A binder for this site has to solve two chemical problems at once: covering aromatic and aliphatic side chains, and finding hydrogen-bond partners for the amides, hydroxyls and backbone groups among them. The site spans strands, loops and a little helix on an AA1-like domain-containing protein from Lasiodiplodia. All structures and binding effects here are predictions from computer-generated interfaces, not measurements.

Target sequence: MHTTSFLTFFGLAVGTLAAPAPQIPADQASDNILPMEVYNLWWTTKNAIHFFVMDRNTNTTATCEAADVQAQQRYDCDTNARFFFNDDNSVLDIEWTWGKDITGSGTVETPLEIWTCVNATAQFEAGCLAGPLDVPFKIVS

Starting binder: MSERERRQEEADRIIDASARILEEPGARRELLELVRRSERGRRILSHYITLLKWASESERENGGDAADELDRQIAVLERVLAEAAA

A model of the two together, with the target as the first chain:
């Protein structure tokens, strides 16, 4: 059984791809940015994190993960997005880039009560589940 | 028992049954009963299925040999989820 293999796939970053970011539809470029959806959050007892960010504006999904989450540390997702957690992990900050130079950001609260923690299984170490969460978003540059 | 403790126990039972679905004869029936009555339970099962799919893809990409078993587990769990949602 490859239990260490399961743990390592959560830490695999795919942030080297050079694919162009999707463009924001013209009718949503101003102040009408739809909220992002953060879903399938998984935070393990070894401090690894995994979740998806879905951009409702372009119907694009980013996979976000880090093997040992440090507070206030920014991590790149596989495409478009970056994230960090605040000092006590009670706020998740999401940054999303459309094209070369359009960036938005939003925050969502992640207090302890949204998490459902489960025991280890044959396939996965112990960890906590959360989501889905809506993340209000604004253009910042 | 508090509401938070009830939700925790529900999640633990769902995940435990899901993890043993191929090995324990009663796990499928127990899982179906747990998720048929609970939208939250169905979301938990769906979340676990997504994690298993990700694990299976990683196994194939990294040359591991556990992917076929994960795929069998996923298939059974997806049938339970579909039956519960019907």

The helical binder lays helix 1 along target C117, V118 and T121, while helix 3 meets target N40, W42 and F124. Each step makes replacements in the template, the best design so far.

## Step 1: Q8H, Y48F, L52K

With Q8H, Y48F and L52K, predicted binding drops sharply. In the template, Q8 hydrogen-bonds to the backbone of target C117, Y48 bonds to target T121 and Q123, and L52 rests against target Q123 and F124. The variant has no reliable pose. Shorter reach at 8, a missing hydroxyl at 48 or a charge beside an aromatic ring could each be responsible.

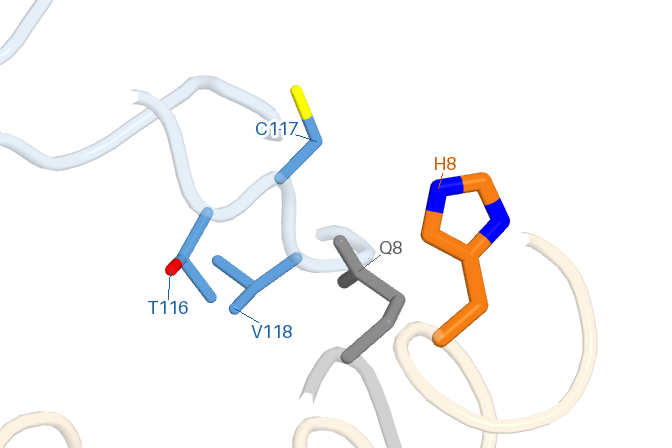
Q8H near target T116, C117 and V118, with the old side chain gray, the new one orange and target residues blue. Throughout, dashed lines are the polar contacts of just the one model drawn; the text follows the consensus of the predictions, so the two can differ.

## Step 2: I15V

Per the model, I15V probably enhances recognition of the target. Both residues pack against target V118, so the contacts do not explain the gain. Valine, one carbon smaller, may simply fit more comfortably. V15 enters the template.

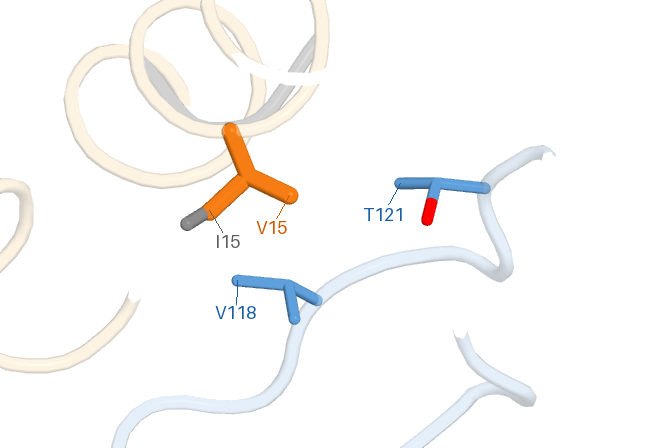
I15V beside target V118 and T121.

## Step 3: H47N, N62D, Q73Y

Compared with the template, the binder carrying H47N, N62D and Q73Y shows a large loss of predicted affinity. No dependable pose emerges. H47 bonds to the backbone of target N40 and L41 and lies against target L129, a combination that asparagine may be too small to reproduce. However, Q73 also touches the target, at Q123, so the cause is uncertain. N62 has no lasting contact.

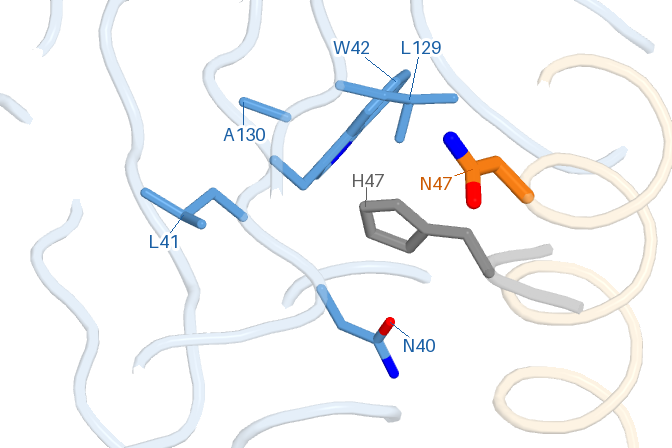
H47N with target N40, L41, W42 and L129.

## Step 4: A11S

A11S in the binder: likely a far poorer binder than the template. A11 only grazes target T116 and V118, yet with serine the model cannot place the binder convincingly. Perhaps a hydroxyl is unwelcome in this gap, or serine's lower helix propensity unsettles helix 1.

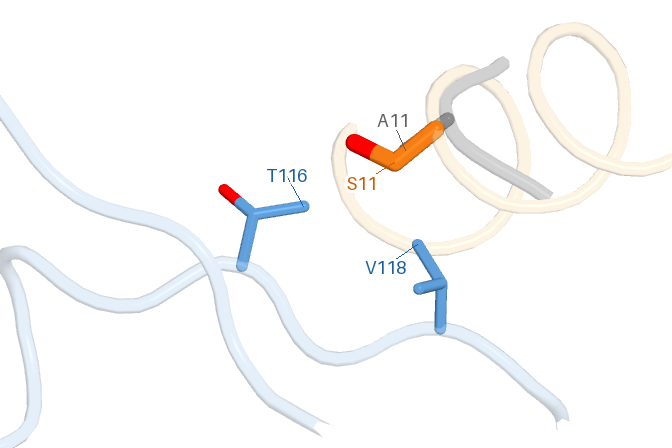
A11S overlaid on the template's pose, near target T116 and V118.

## Step 5: A19S, E23K, L70I

A19S, E23K and L70I together are likely detrimental to binding. S19 still packs on target T121 but lacks A19's backbone hydrogen bond to target Q123. Position 70 loses its faint contact with target L7 and Q123, and position 23 makes no stable contact either way. The lost bond is a plausible cause, though it is not tested alone.

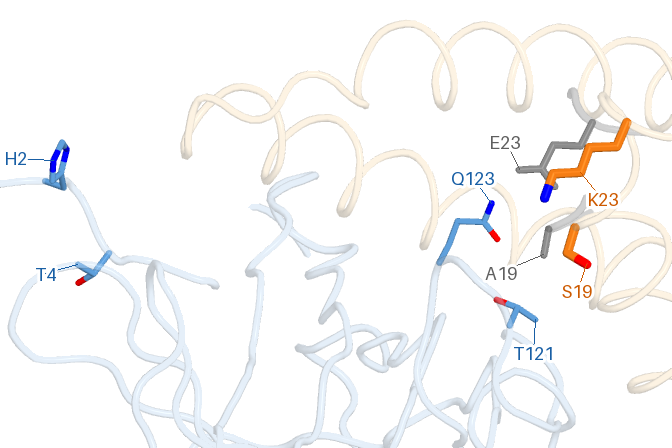
A19S and E23K, with target T121 and Q123.

## Step 6: A11S, D12Y

For A11S with D12Y, predicted binding is much lower. D12 lightly touches target C117, V118 and N119, and the variant has no trustworthy pose. Since A11S does this by itself, we learn little about tyrosine.

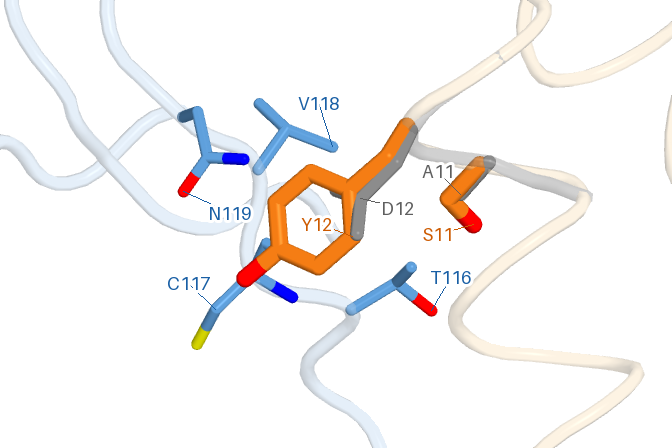
D12Y and A11S overlaid on the template's pose, along target T116 to N119.

## Step 7: R7I

With R7I, modelled binding falls steeply, and the pose becomes uncertain. R7 has no consistent target contact, so contacts offer no explanation. Exchanging a long, charged side chain for a β-branched, nonpolar one might disturb the helix or its electrostatics.

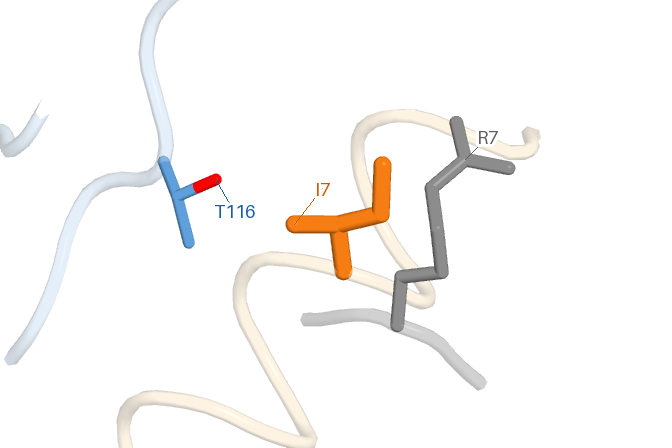
R7I overlaid on the template's pose, near target T116.

## Step 8: L51W, L52F, E69T

Per the model, L51W, L52F and E69T probably impair recognition. W51 keeps leucine's contacts with target W42 and F124 and adds target H50. Binder F52 retains target Q123 and F124, while position 69 stays out of contact. But the pose shifts, and hydrogen bonds from H47 to the target N40 backbone and from Y48 to target Q123 disappear. The larger rings may push helix 3 out of register.

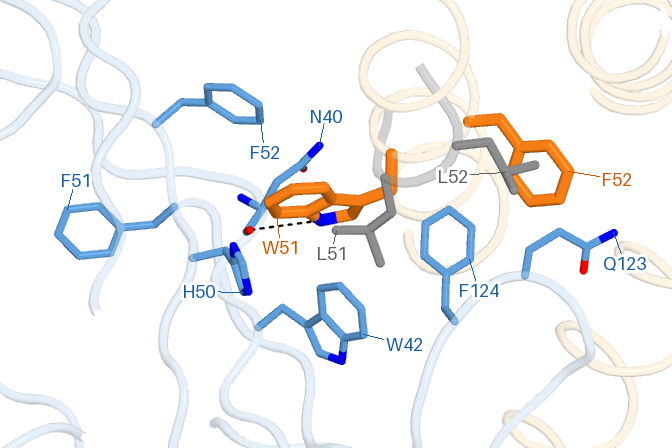
L51W and L52F among target W42, H50, Q123 and F124.

## Step 9: E23H, L52M, E69G

Relative to the template, the binder carrying E23H, L52M and E69G loses much of its predicted affinity, with no convincing pose. Of the original residues, only L52 steadily contacts the target, at Q123 and F124. Flexible methionine may fill that space less well, but the other replacements could also matter.

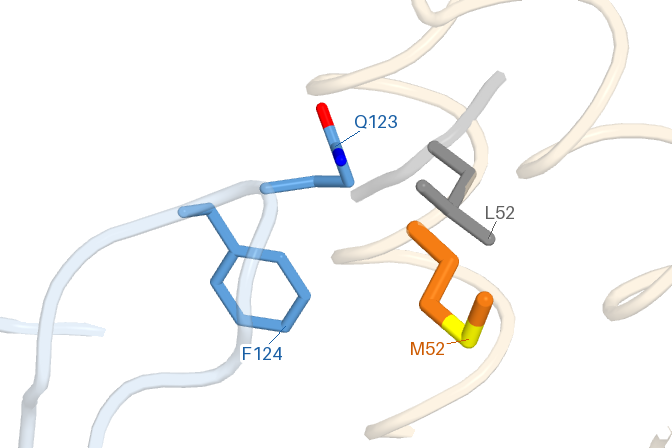
L52M beside target Q123 and F124.

## Step 10: L22F, L51I, L70R

L22F, L51I and L70R in the binder: likely on par with the template. Isoleucine preserves the packing on target W42 and F124, R70 gains a hydrogen bond to the target Q123 backbone, and position 22 remains uninvolved. Elsewhere, binder R7 takes over from binder R40 in bonding to target T116, and V15 and W54 pick up target F124 and W42, respectively. Y48 loses its bonds to target T121 and Q123. Gains and losses seem to cancel, and the template is retained.

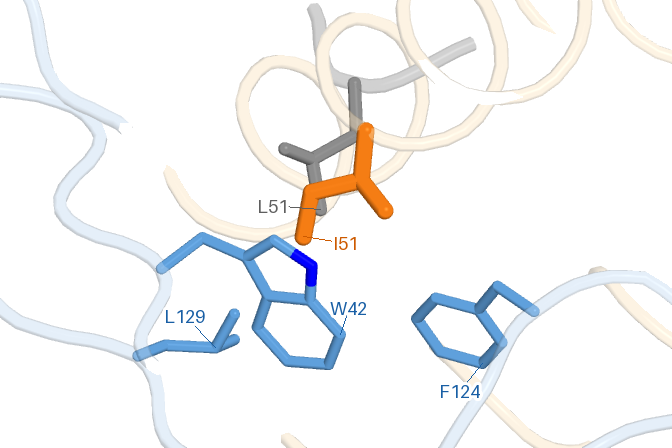
L51I with target W42, F124 and L129.

## Step 11: A11I, S18A, H47Q

A11I, S18A and H47Q are likely very detrimental to binding. The model finds no secure pose. Isoleucine may crowd target T116 and V118, and glutamine lacks the ring that H47 sets against target N40, L41 and L129. S18 has no regular contact to lose.

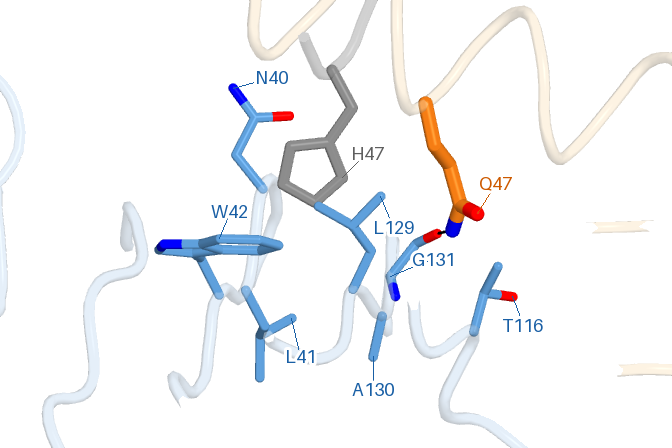
H47Q with target N40, L41 and L129.

## Step 12: A19G, A55L, E69G

For A19G, A55L and E69G, predicted binding is much higher. G19 gives up packing on target T121 but keeps the backbone bond to target Q123. L55 packs on target F124, as alanine did, without touching target L7, and position 69 remains out of contact.

Meanwhile, V15 reaches target T121, and D12 bonds to the target N119 backbone. At target N40, H47 now bonds through its own backbone, while its earlier bond and that of binder T50 are lost. Removing the methyl at 19 may let helix 1 settle closer, and leucine may cover F124 better, but neither is tested alone. All three replacements join the template.

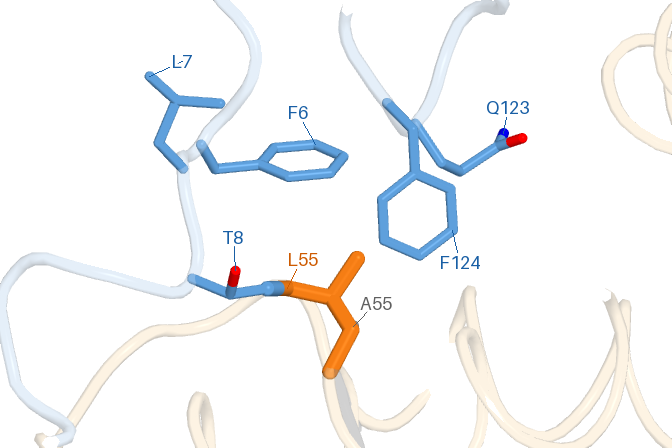
A55L near target L7, Q123 and F124.

## Step 13: Q8R, L55R

With Q8R and L55R, predicted binding goes up. R8 preserves glutamine's packing and backbone hydrogen bond at target C117. R55 still packs on target F124 and adds a bond to the target Q123 backbone, while W54 also gains contact with F124. Arginine's hydrocarbon stem can cover a ring while its tip donates hydrogen bonds, which may explain the gain. Both replacements are carried forward, and the credit cannot be divided.

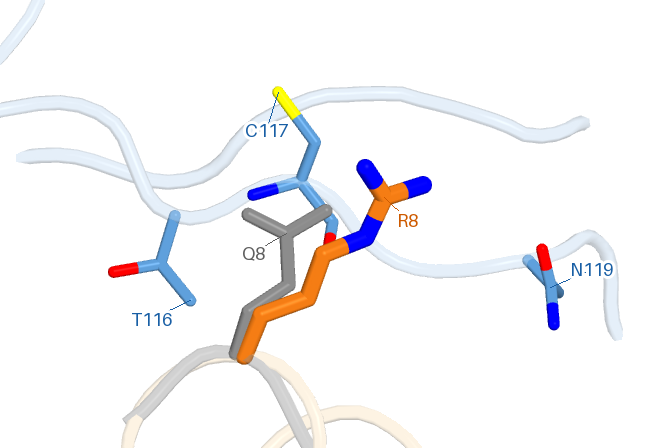
Q8R beside target T116, C117 and N119.

## Step 14: R7T, R8I, L52F

Per the model, R7T, R8I and L52F probably impair recognition severely. No reliable pose remains. Isoleucine's side chain cannot make R8's bond to target C117. R7, which now brushes target E113 and T116, is again replaced, and L52F again adds bulk by target F124, so there are several suspects.

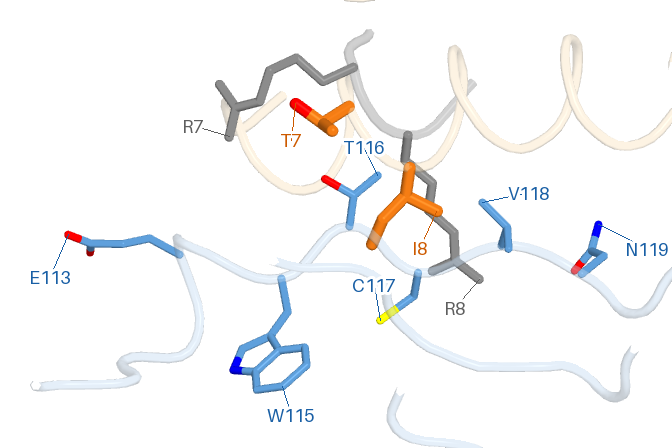
R8I and R7T overlaid on the template's pose, near target E113, T116 and C117.

## Step 15: D12Y, S18T

Against the template, the binder carrying D12Y and S18T shows a large loss of predicted affinity and has no settled pose. D12 now packs on target N119 and bonds to both its backbone and side chain, whereas S18 has no steady partner. Swapping a compact carboxylate for a bulky phenol is the likelier cause.

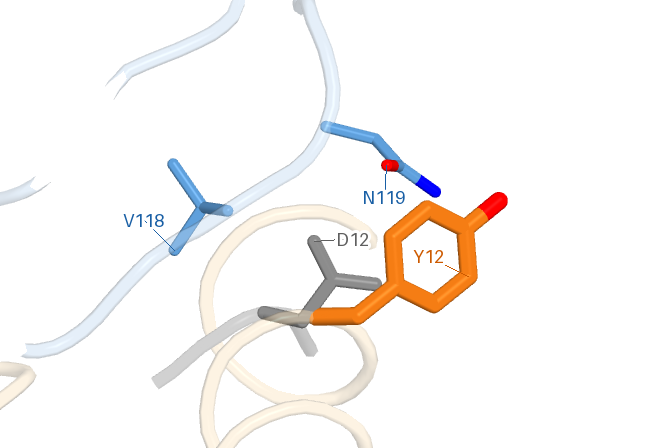
D12Y beside target V118 and N119.

## Step 16: R8L

R8L in the binder: likely a far poorer binder than the template, and one the model cannot confidently place. Leucine offers nonpolar surface but no side-chain donor for the target C117 backbone. This single replacement suggests that the hydrogen bond, available to both glutamine and arginine, matters.

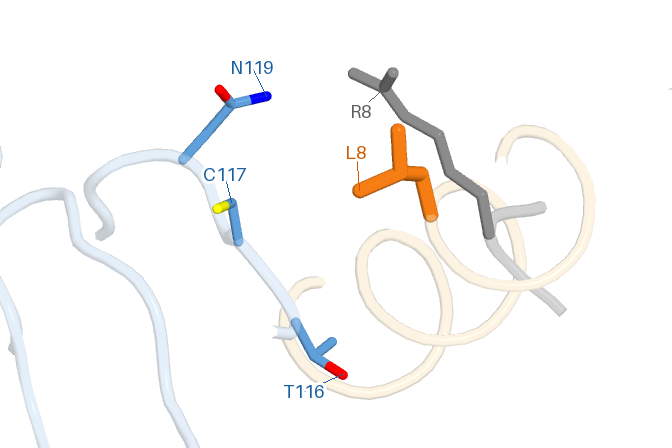
R8L near target T116, C117 and N119.

## Step 17: A11S, D12Y, R55A

A11S, D12Y and R55A are likely strongly detrimental to binding. The binder adopts a different pose. Y12 leaves target N119 to pack on target T116 and L129 and bond to the L129 backbone. S11 moves from target T116 and V118 to skim target N40. A55 only grazes target F124 and E125, without arginine's bond to target Q123. The new contacts apparently cannot compensate for the old arrangement.

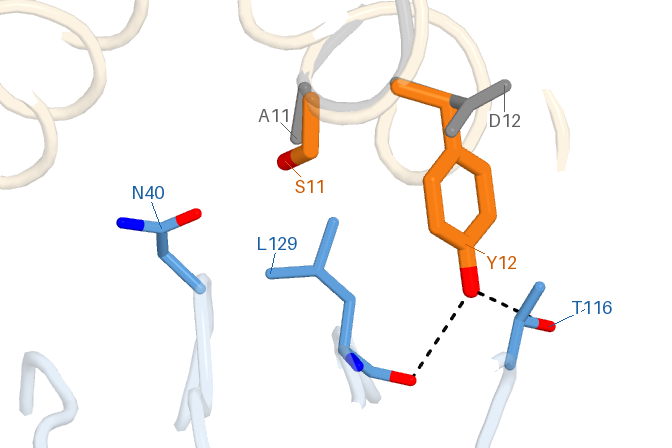
D12Y and A11S with target N40, T116 and L129, the old binder overlaid on the new pose.

## Step 18: R7Q, D12F, R55E

For R7Q, D12F and R55E, predicted binding is far lower, and no credible pose appears. Phenylalanine cannot reproduce D12's bonds to target N119, and glutamate cannot replace R55 as a donor to the target Q123 backbone. Q7 also removes a positive charge near target E113. Any of these could contribute.

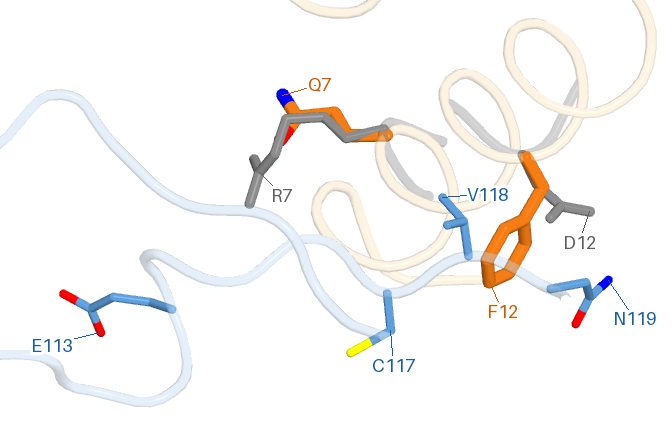
D12F and R7Q overlaid on the template's pose, near target E113, V118 and N119.

## What this target asks of a binder

The best design comes from step 13 and differs from the start by Q8R, I15V, A19G, A55R and E69G. It is predicted to bind far better, with a confidently modelled interface.

Final binder: MSERERRREEADRIVDASGRILEEPGARRELLELVRRSERGRRILSHYITLLKWRSESERENGGDAADGLDRQIAVLERVLAEAAA

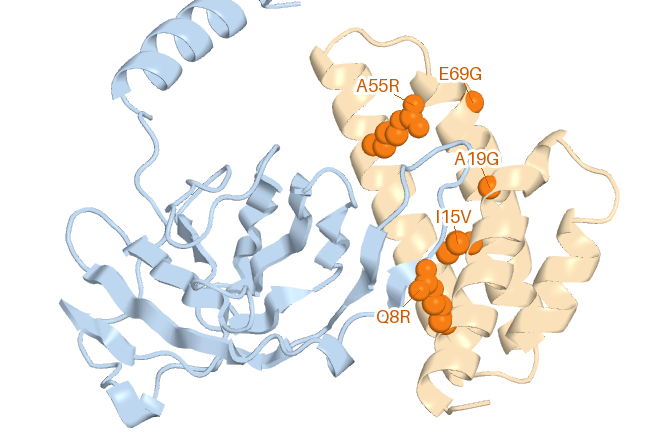
The final complex, with the target pale blue, the binder pale orange and side chains that differ from the start as orange spheres.

On helix 1, the predictions favor a long hydrogen-bond donor at 8 for the target C117 backbone, aspartate at 12 for target N119, and valine at 15 against target V118 and T121. They favor small residues nearby: alanine at 11 and, with less direct evidence, glycine at 19. R7 is worth keeping despite its sparse contacts.

On helix 3, they favor retaining H47 at target N40 and L41, Y48 at target T121 and Q123, and W54 at target H50. Medium aliphatic residues at 51 and 52 cover target W42 and F124, while arginine at 55 combines packing with a backbone hydrogen bond.

The clearest replacements to avoid, each predicted to be harmful alone, are isoleucine at 7, leucine at 8 and serine at 11. Aromatics at 12, extra bulk at 51 and 52, and substitutes for H47 also look unfavorable, although they appear only in combinations.